Designing a nanobody against L-rhamnose mutarotase

The target is a bacterial L-rhamnose mutarotase, an enzyme that interconverts the alpha and beta forms of the sugar rhamnose.

Target sequence: MARVGFSMQLKAGNEVEYKKRHDEIWPDLQDLLKEVGIRNYSIYRQRLSLFGYLEIDDPSALERLPEEELMKKWWRYMEPLMECNEDSSPKMTALEETFHLD

Starting nanobody: EVQVVESGGGLVQPGGSLRLSCAASGFGDEFFNAFIGWYRQAPGNQHERVAIIAFDDSTRYPDSVKGRFTISRDNAKNTGYLQMNSLKSEDTAVYYCAASKWFSGSGKYWGQGTQVTVSS

Predicted structure:
Amino acid sequence: MARVGFSMQLKAGNEVEYKKRHDEIWPDLQDLLKEVGIRNYSIYRQRLSLFGYLEIDDPSALERLPEEELMKKWWRYMEPLMECNEDSSPKMTALEETFHLD
Amino acid sequence: EVQVVESGGGLVQPGGSLRLSCAASGFGDEFFNAFIGWYRQAPGNQHERVAIIAFDDSTRYPDSVKGRFTISRDNAKNTGYLQMNSLKSEDTAVYYCAASKWFSGSGKYWGQGTQVTVSS
């Protein structure tokens, strides 16, 4: 089981809309994220910086997500709100775990 | 620009060992984020993943190589490794290293491959 931290960046003015779209997350997308084994997935925001945390039993399963058409559709849907790569996936910076307490 | 180069292939007898290397460049300080995978393709076959190591050093292997192959990585050298023991003729293939940033749609970066031939 791995703990995964990462950061992303919103574009100005999209803070409320970003939260709204996640509050209304597509049921099929929720099912996909659970199917790959993601648990305890939270996204925090300070100003325009987003900080994600998730747990996953087999982190190699994350490699499937870029290949899923549903995941690609979600990325295209979210693209206007945030900094993205050319394929609409979010620009992400992985964060090293510095401390963990059970 | 991210580049991946494999080395260490060759001719070996059944039961022998080889160690493959996967040198990555262009990741800068972000190599620790990468998944490193080893794949192989024999003539007339599809690619088969034979090992993957995630950013937390967790590893997975298919049953065909489990117990014989070990993937590892050295983040200080931006290099992944595949230790191949107890080689069989069925392991003969071109072996490819792939590096990818996880949770990203930017795709995989593949090397050109290194030939491994297991023959008496």
């Amino acid at each position: 089981m791995a703990r995964v931290g990462f950061s992303m960046q919103l574009k100005a003015g999209n803070e409320v809309e970003y939260k709204k779209r996640h509050d209304e997350i597509w049921p099929d997308l929720q099912d996909l994220l659970k199917e790959v084994g993601i648990r305890n997935y939270s996204i925090y925001r300070q100003r325009l910086s987003l900080f994600g945390y998730l747990e996953i039993d087999d982190p190699s399963a994350l490699e499937r997500l870029p290949e899923e058409e549903l995941m690609k559709k979600w990325w295209r849907y979210m693209e206007p709100l945030m900094e993205c790569n050319e394929d609409s996936s979010p620009k992400m910076t992985a964060l090293e775990e510095t401390f963990h307490l059970d | 620009e991210v580049q991946v180069v494999e080395s260490g292939g060759g001719l070996v007898q059944p039961g022998g060992s080889l160690r493959l290397s996967c040198a990555a460049s262009g990741f800068g300080d972000e190599f620790f984020n990468a998944f490193i995978g080893w794949y192989r393709q024999a003539p007339g076959n599809q690619h088969e993943r034979v090992a993957i190591i995630a950013f937390d050093d967790s590893t997975r292997y298919p049953d065909s190589v489990k117990g014989r192959f070990t993937i590892s990585r050295d983040n200080a050298k931006n290099t992944g490794y595949l230790q191949m023991n107890s080689l069989k003729s069925e392991d003969t293939a071109v072996y490819y290293c792939a590096a990818s940033k996880w949770f990203s749609g930017s795709g995989k970066y593949w090397g050109q491959g290194t030939q491994v031939t297991v023959s008496s």

The site combines hydrophobic strand residues (V4, F6), helical positions (P59, S60, L62, E63, E67, K72, W75) and loops carrying D58, D87 and A94. Both chains are numbered sequentially, with no antibody scheme. All the structures and binding effects here are computed predictions, and none comes from a laboratory measurement.

Each variant is built on the running best, initially the starting nanobody, and its mutations are kept only if predicted binding improves.

1. Would D to N at position 56 in CDR2, with G to A at position 105 in CDR3, make the binder better? Probably not; predicted binding looks unchanged. Binder D56 rests against target A2, whereas N56 hydrogen bonds to the backbone of target R3. The backbone of A105 bonds to target D87, which glycine only grazes. Losses elsewhere, including the salt bridge from binder R49 to target E63, may offset these gains.

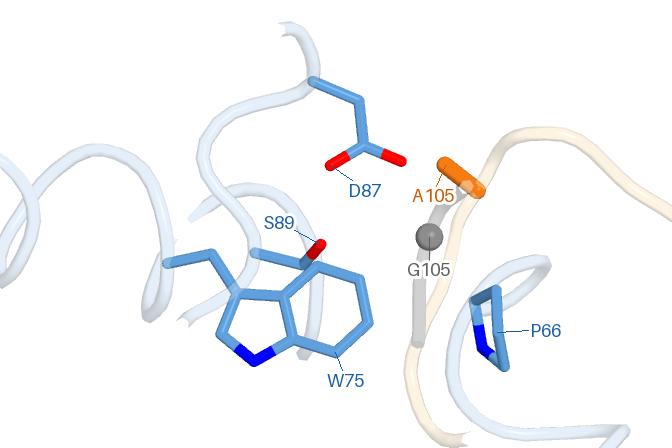
G to A at position 105, with the old residue in gray, the new in orange, and target P66, W75, D87 and S89 in blue. Dashes in these pictures mark polar contacts in a single prediction; the text counts only contacts that most of the models share.

2. Does F to Y at position 35 in CDR1 favour or disfavour binding? It is predicted to disfavour it. Binder F35 lies against target P59 and S60, where an added hydroxyl may lack room or a partner. The variant cannot be placed reliably on the target, so this remains an inference.

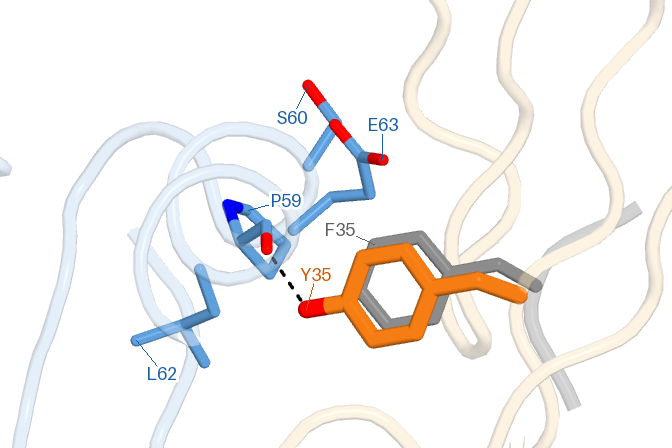
F to Y at position 35, with target P59, S60, L62 and E63.

3. Would a variant with F to A at position 35 bind less well than the running best? Yes, less well, by prediction. No dependable complex emerges, but a methyl group presumably cannot cover target P59 and S60 as the ring does. Phenylalanine thus outperforms both a smaller and a more polar replacement.

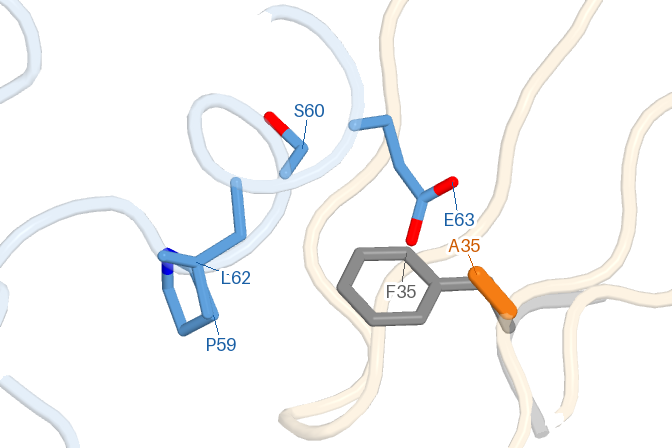
F to A at position 35, with target P59, S60, L62 and E63.

4. Would K to P at position 108 in CDR3 improve the binder? Probably not; the prediction is worse. Binder K108 forms a salt bridge with target E63. Proline removes the charge and restricts the backbone, and without a trustworthy model of the complex, either could be responsible.

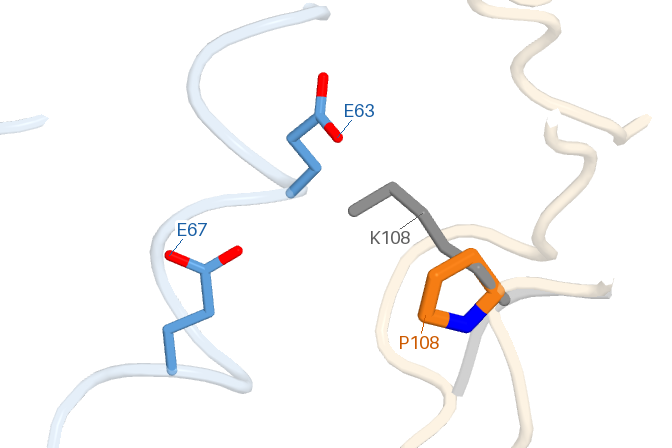
K to P at position 108, with target E63 and E67.

5. Do D to M at position 56 and G to F at position 105 help or hinder binding? Together they are expected to hinder it. Originally, binder D56 contacts target A2, and G105 skims target P66, W75, D87 and S89. The bulkier pair yields no reliable binding geometry, and we cannot assign the loss to either mutation.

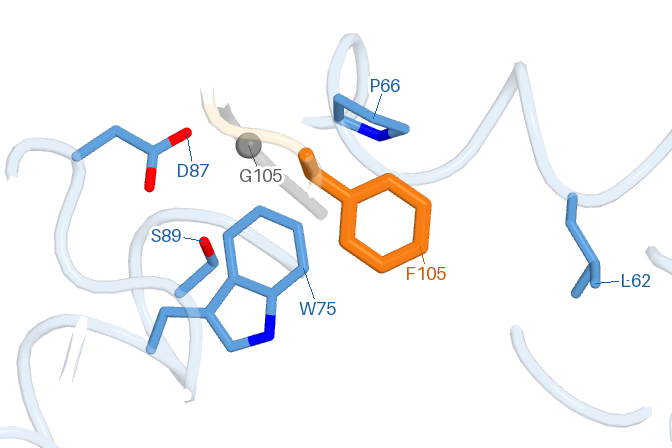
G to F at position 105, with target P66, W75, D87 and S89.

6. Would S to D at position 58 in CDR2 weaken binding relative to the running best? Yes, the modelled binding is weaker. Binder S58 only brushes target P59, and where the aspartate would sit is uncertain. Repulsion from nearby target D57 and D58 is plausible, as is simple crowding.

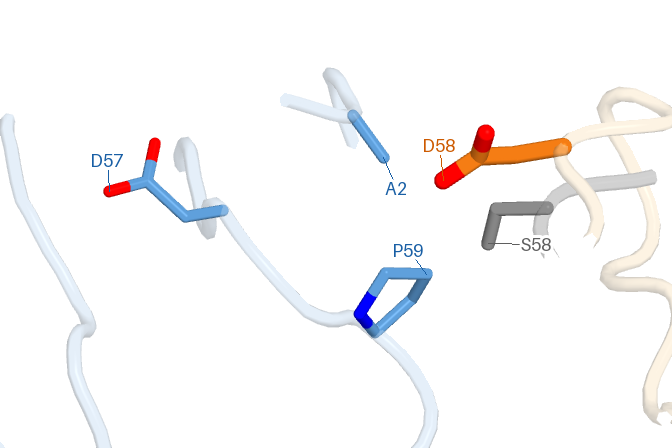
S to D at position 58, with target A2, D57 and P59.

7. Would G to H at position 105 make the binder better? Probably not; the computed result is about the same. Unlike glycine, histidine settles against target P66, K72 and D87. Its backbone and binder S106 both hydrogen bond to that aspartate. Perhaps the cost of burying a polar ring cancels the added contact.

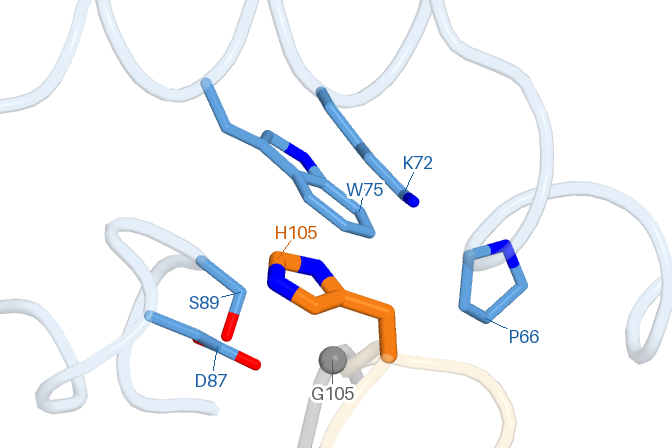
G to H at position 105, with target P66, K72, W75 and D87.

8. Do N to W at position 33 in CDR1 and W to L at position 102 in CDR3 favour or disfavour binding? They favour it in the prediction, and this variant becomes the running best. Binder W33 extends the asparagine's contact with target A94 to L95. Binder L102 keeps target L62 but gives up the tryptophan's contacts with V4 and F6, while binder F35 also reaches L62. The hydrophobic bulk may be better distributed, though neither mutation can be credited alone.

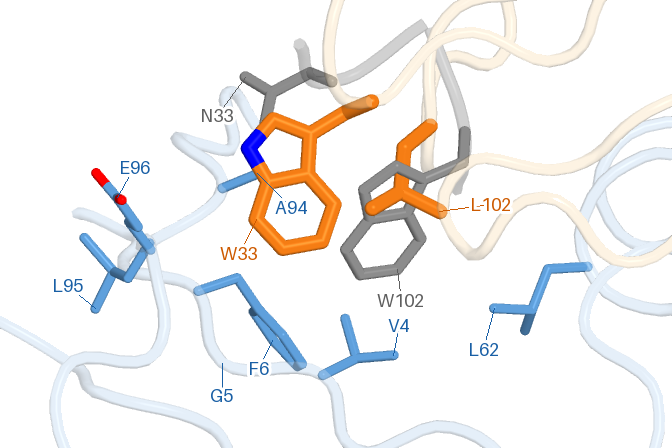
N to W at position 33 and W to L at position 102, with target V4, F6, L62, A94 and L95.

9. Would a variant with S to N at position 58 bind less well than the running best? Yes, it is expected to. Asparagine presses on target P59 more than serine does, and binder R49 ends up near the like-charged target R64. Since neutral asparagine and charged aspartate both lose, size may matter more than charge at this position.

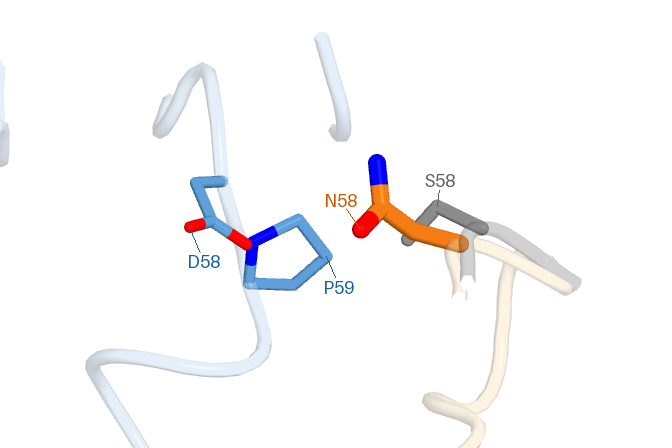
S to N at position 58, with target D58 and P59.

10. Would W to M at position 33, with A to Q at position 54 in CDR2, improve the binder? Probably not; predicted binding looks worse. Binder M33 keeps target A94 but loses L95. Binder Q54 retains target P59 and adds a hydrogen bond to the backbone of S60. That bond apparently cannot repay the losses, which include the salt bridge from binder K108 to target E67.

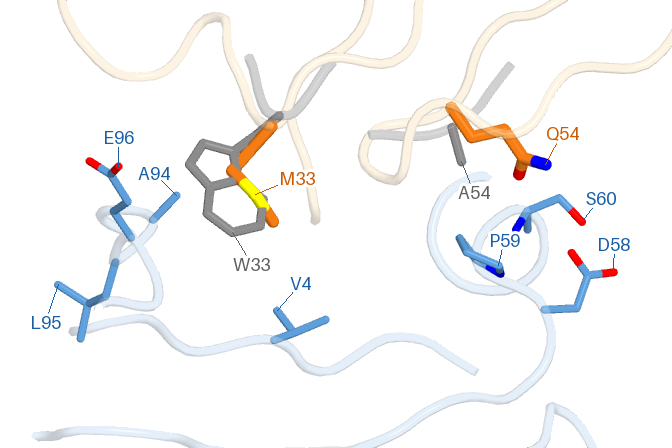
W to M at position 33 and A to Q at position 54, with target P59, S60, A94 and L95.

11. Does A to I at position 54 help or hinder binding? It hinders it, as modelled. Both side chains lie against target P59, and binder G105 even gains a backbone hydrogen bond to target D87. The contacts do not explain the loss, although a larger, branched residue may fit awkwardly here.

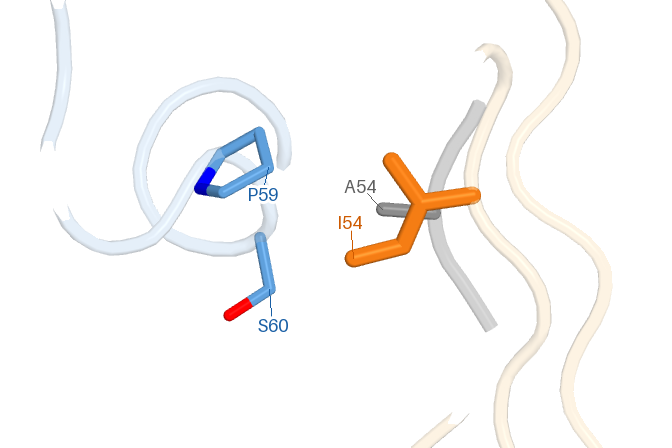
A to I at position 54, with target P59 and S60.

12. Would F to L at position 55 in CDR2 weaken binding relative to the running best? Yes, and the predicted drop is large. Binder F55 spans target A2, V4 and P59, whereas leucine reaches only P59. Binder F103 also loses target V4, and binder K108 its bridge to target E67. The ring's reach seems to matter beyond hydrophobicity alone.

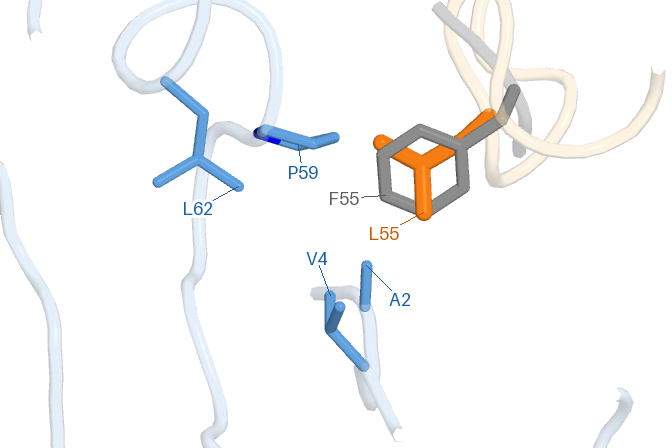
F to L at position 55, with target A2, V4, P59 and L62.

13. Would K to N at position 108 make the binder better? Probably not; the prediction is far worse. In the running best, the lysine pairs with both target E63 and E67. Short, neutral asparagine scarcely reaches E63, and binder F35 loses contact with target L62 and E63. Taken with the proline result, this suggests that the acidic patch needs a long, positive partner.

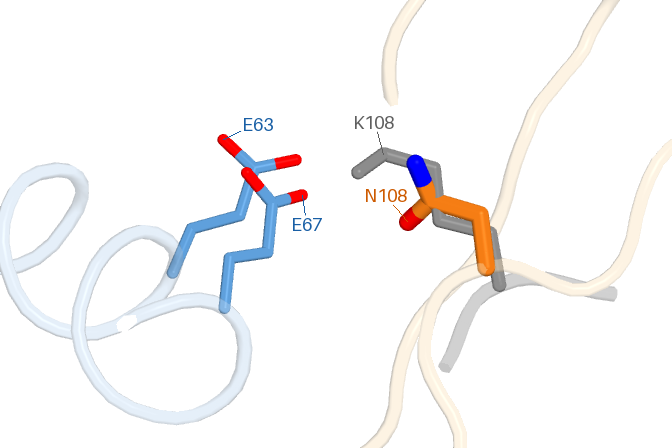
K to N at position 108, with target E63 and E67.

14. Does F to Y at position 103 in CDR3 favour or disfavour binding? It is predicted to disfavour it strongly. Binder F103 nestles among target V4, F6, L54, L62 and M92, all nonpolar. The variant has no credible bound arrangement, but a hydroxyl buried there would probably shed water without finding a new hydrogen bond partner.

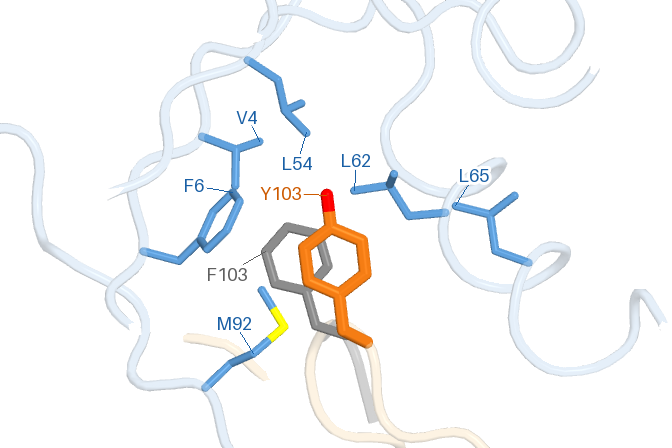
F to Y at position 103, with target V4, F6, L54, L62 and M92.

15. Would a variant with L to M at position 102 bind less well than the running best? Yes, its computed binding is poorer. Methionine trades the leucine's contact with target L62 for V4 and A94. Both leucine and the original tryptophan touch L62, which may be the more valuable partner for this position.

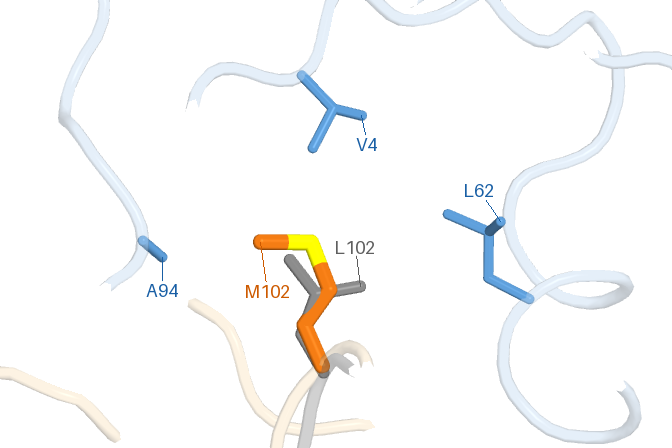
L to M at position 102, with target V4, L62 and A94.

16. Would G to I at position 105 improve the binder? Probably, yes; predicted binding improves, making this the running best. Glycine offers a backbone hydrogen bond to target S89. Isoleucine bonds through its backbone to target D87 and lies against K72, W75, D87 and S89. Binder S106 also bonds to D87, and binder S100 meets target E63. Histidine makes similar bonds without benefit, so nonpolar contact with W75 may be the difference, although the earlier variants at 105 have a different parent.

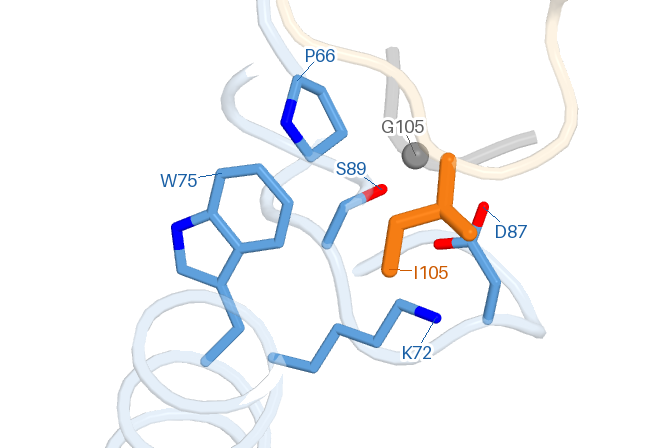
G to I at position 105, with target K72, W75, D87 and S89.

17. Do S to F at position 100 and S to P at position 104, both in CDR3, help or hinder binding? The pair is predicted to hinder it. Phenylalanine cannot make the hydrogen bond from binder S100 to target E63, and binder F35 and I52 also lose that glutamate. Binder position 104 makes only glancing contact either way. Disruption around E63 is a plausible cause, but proline's stiffness could contribute.

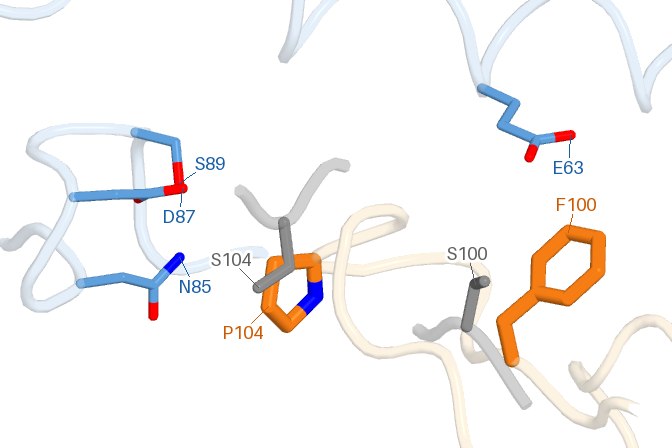
S to F at position 100 and S to P at position 104, with target E63, N85, D87 and S89.

18. Would S to R at position 104 weaken binding relative to the running best? No, it is expected to bind better, and the mutation is kept. Serine hardly meets the target, whereas arginine reaches target N85. Binder F55 and D56 lose target A2, and binder S106 gives up a hydrogen bond to target D87. Positive charge may suit this acidic loop, though no salt bridge to it appears.

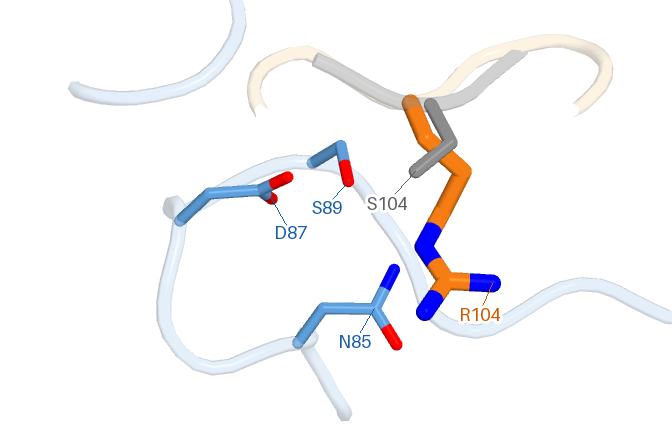
S to R at position 104, with target N85, D87 and S89.

The best design overall carries N to W at position 33, W to L at position 102, S to R at position 104 and G to I at position 105. It is predicted to bind far better than the starting nanobody, with moderate confidence in the modelled interface.

Final sequence: EVQVVESGGGLVQPGGSLRLSCAASGFGDEFFWAFIGWYRQAPGNQHERVAIIAFDDSTRYPDSVKGRFTISRDNAKNTGYLQMNSLKSEDTAVYYCAASKLFRISGKYWGQGTQVTVSS

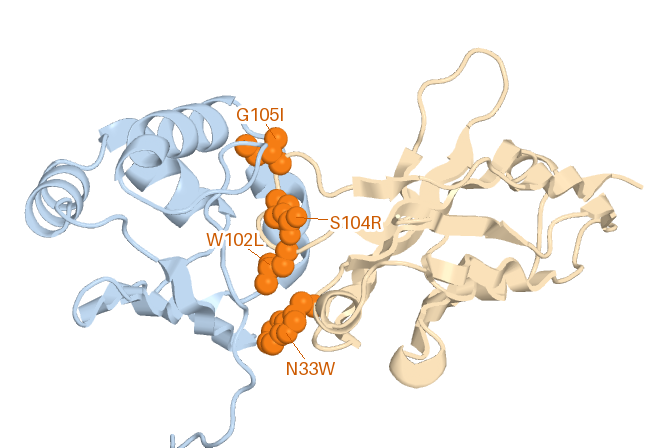
The final complex, with the target pale blue, the binder pale orange and the mutated side chains as orange spheres.

What, then, does this target want from a binder? The predictions favour a hydrophobic centre built on phenylalanines: binder F103 against target V4, F6, L62 and M92, binder F55 across target V4, P59 and L62, and binder F35 along target P59 to E63. Beside them, they favour binder W33 on the target's A94 loop, combined with binder L102 on target L62.

Around that centre, they favour partners for the target's acids. Binder K108 bridges target E63 and E67, binder S100 hydrogen bonds to E63, and binder R60, never varied, pairs with target D58. At the edge, they prefer a long, positive residue at binder position 104 and a branched, nonpolar one at 105.

In the binder, the predictions argue against adding a hydroxyl at 35 or 103, shrinking 35 or 55, enlarging 54 or 58, and removing the charge at 108. Extra contacts or hydrogen bonds alone do not ensure better predicted binding.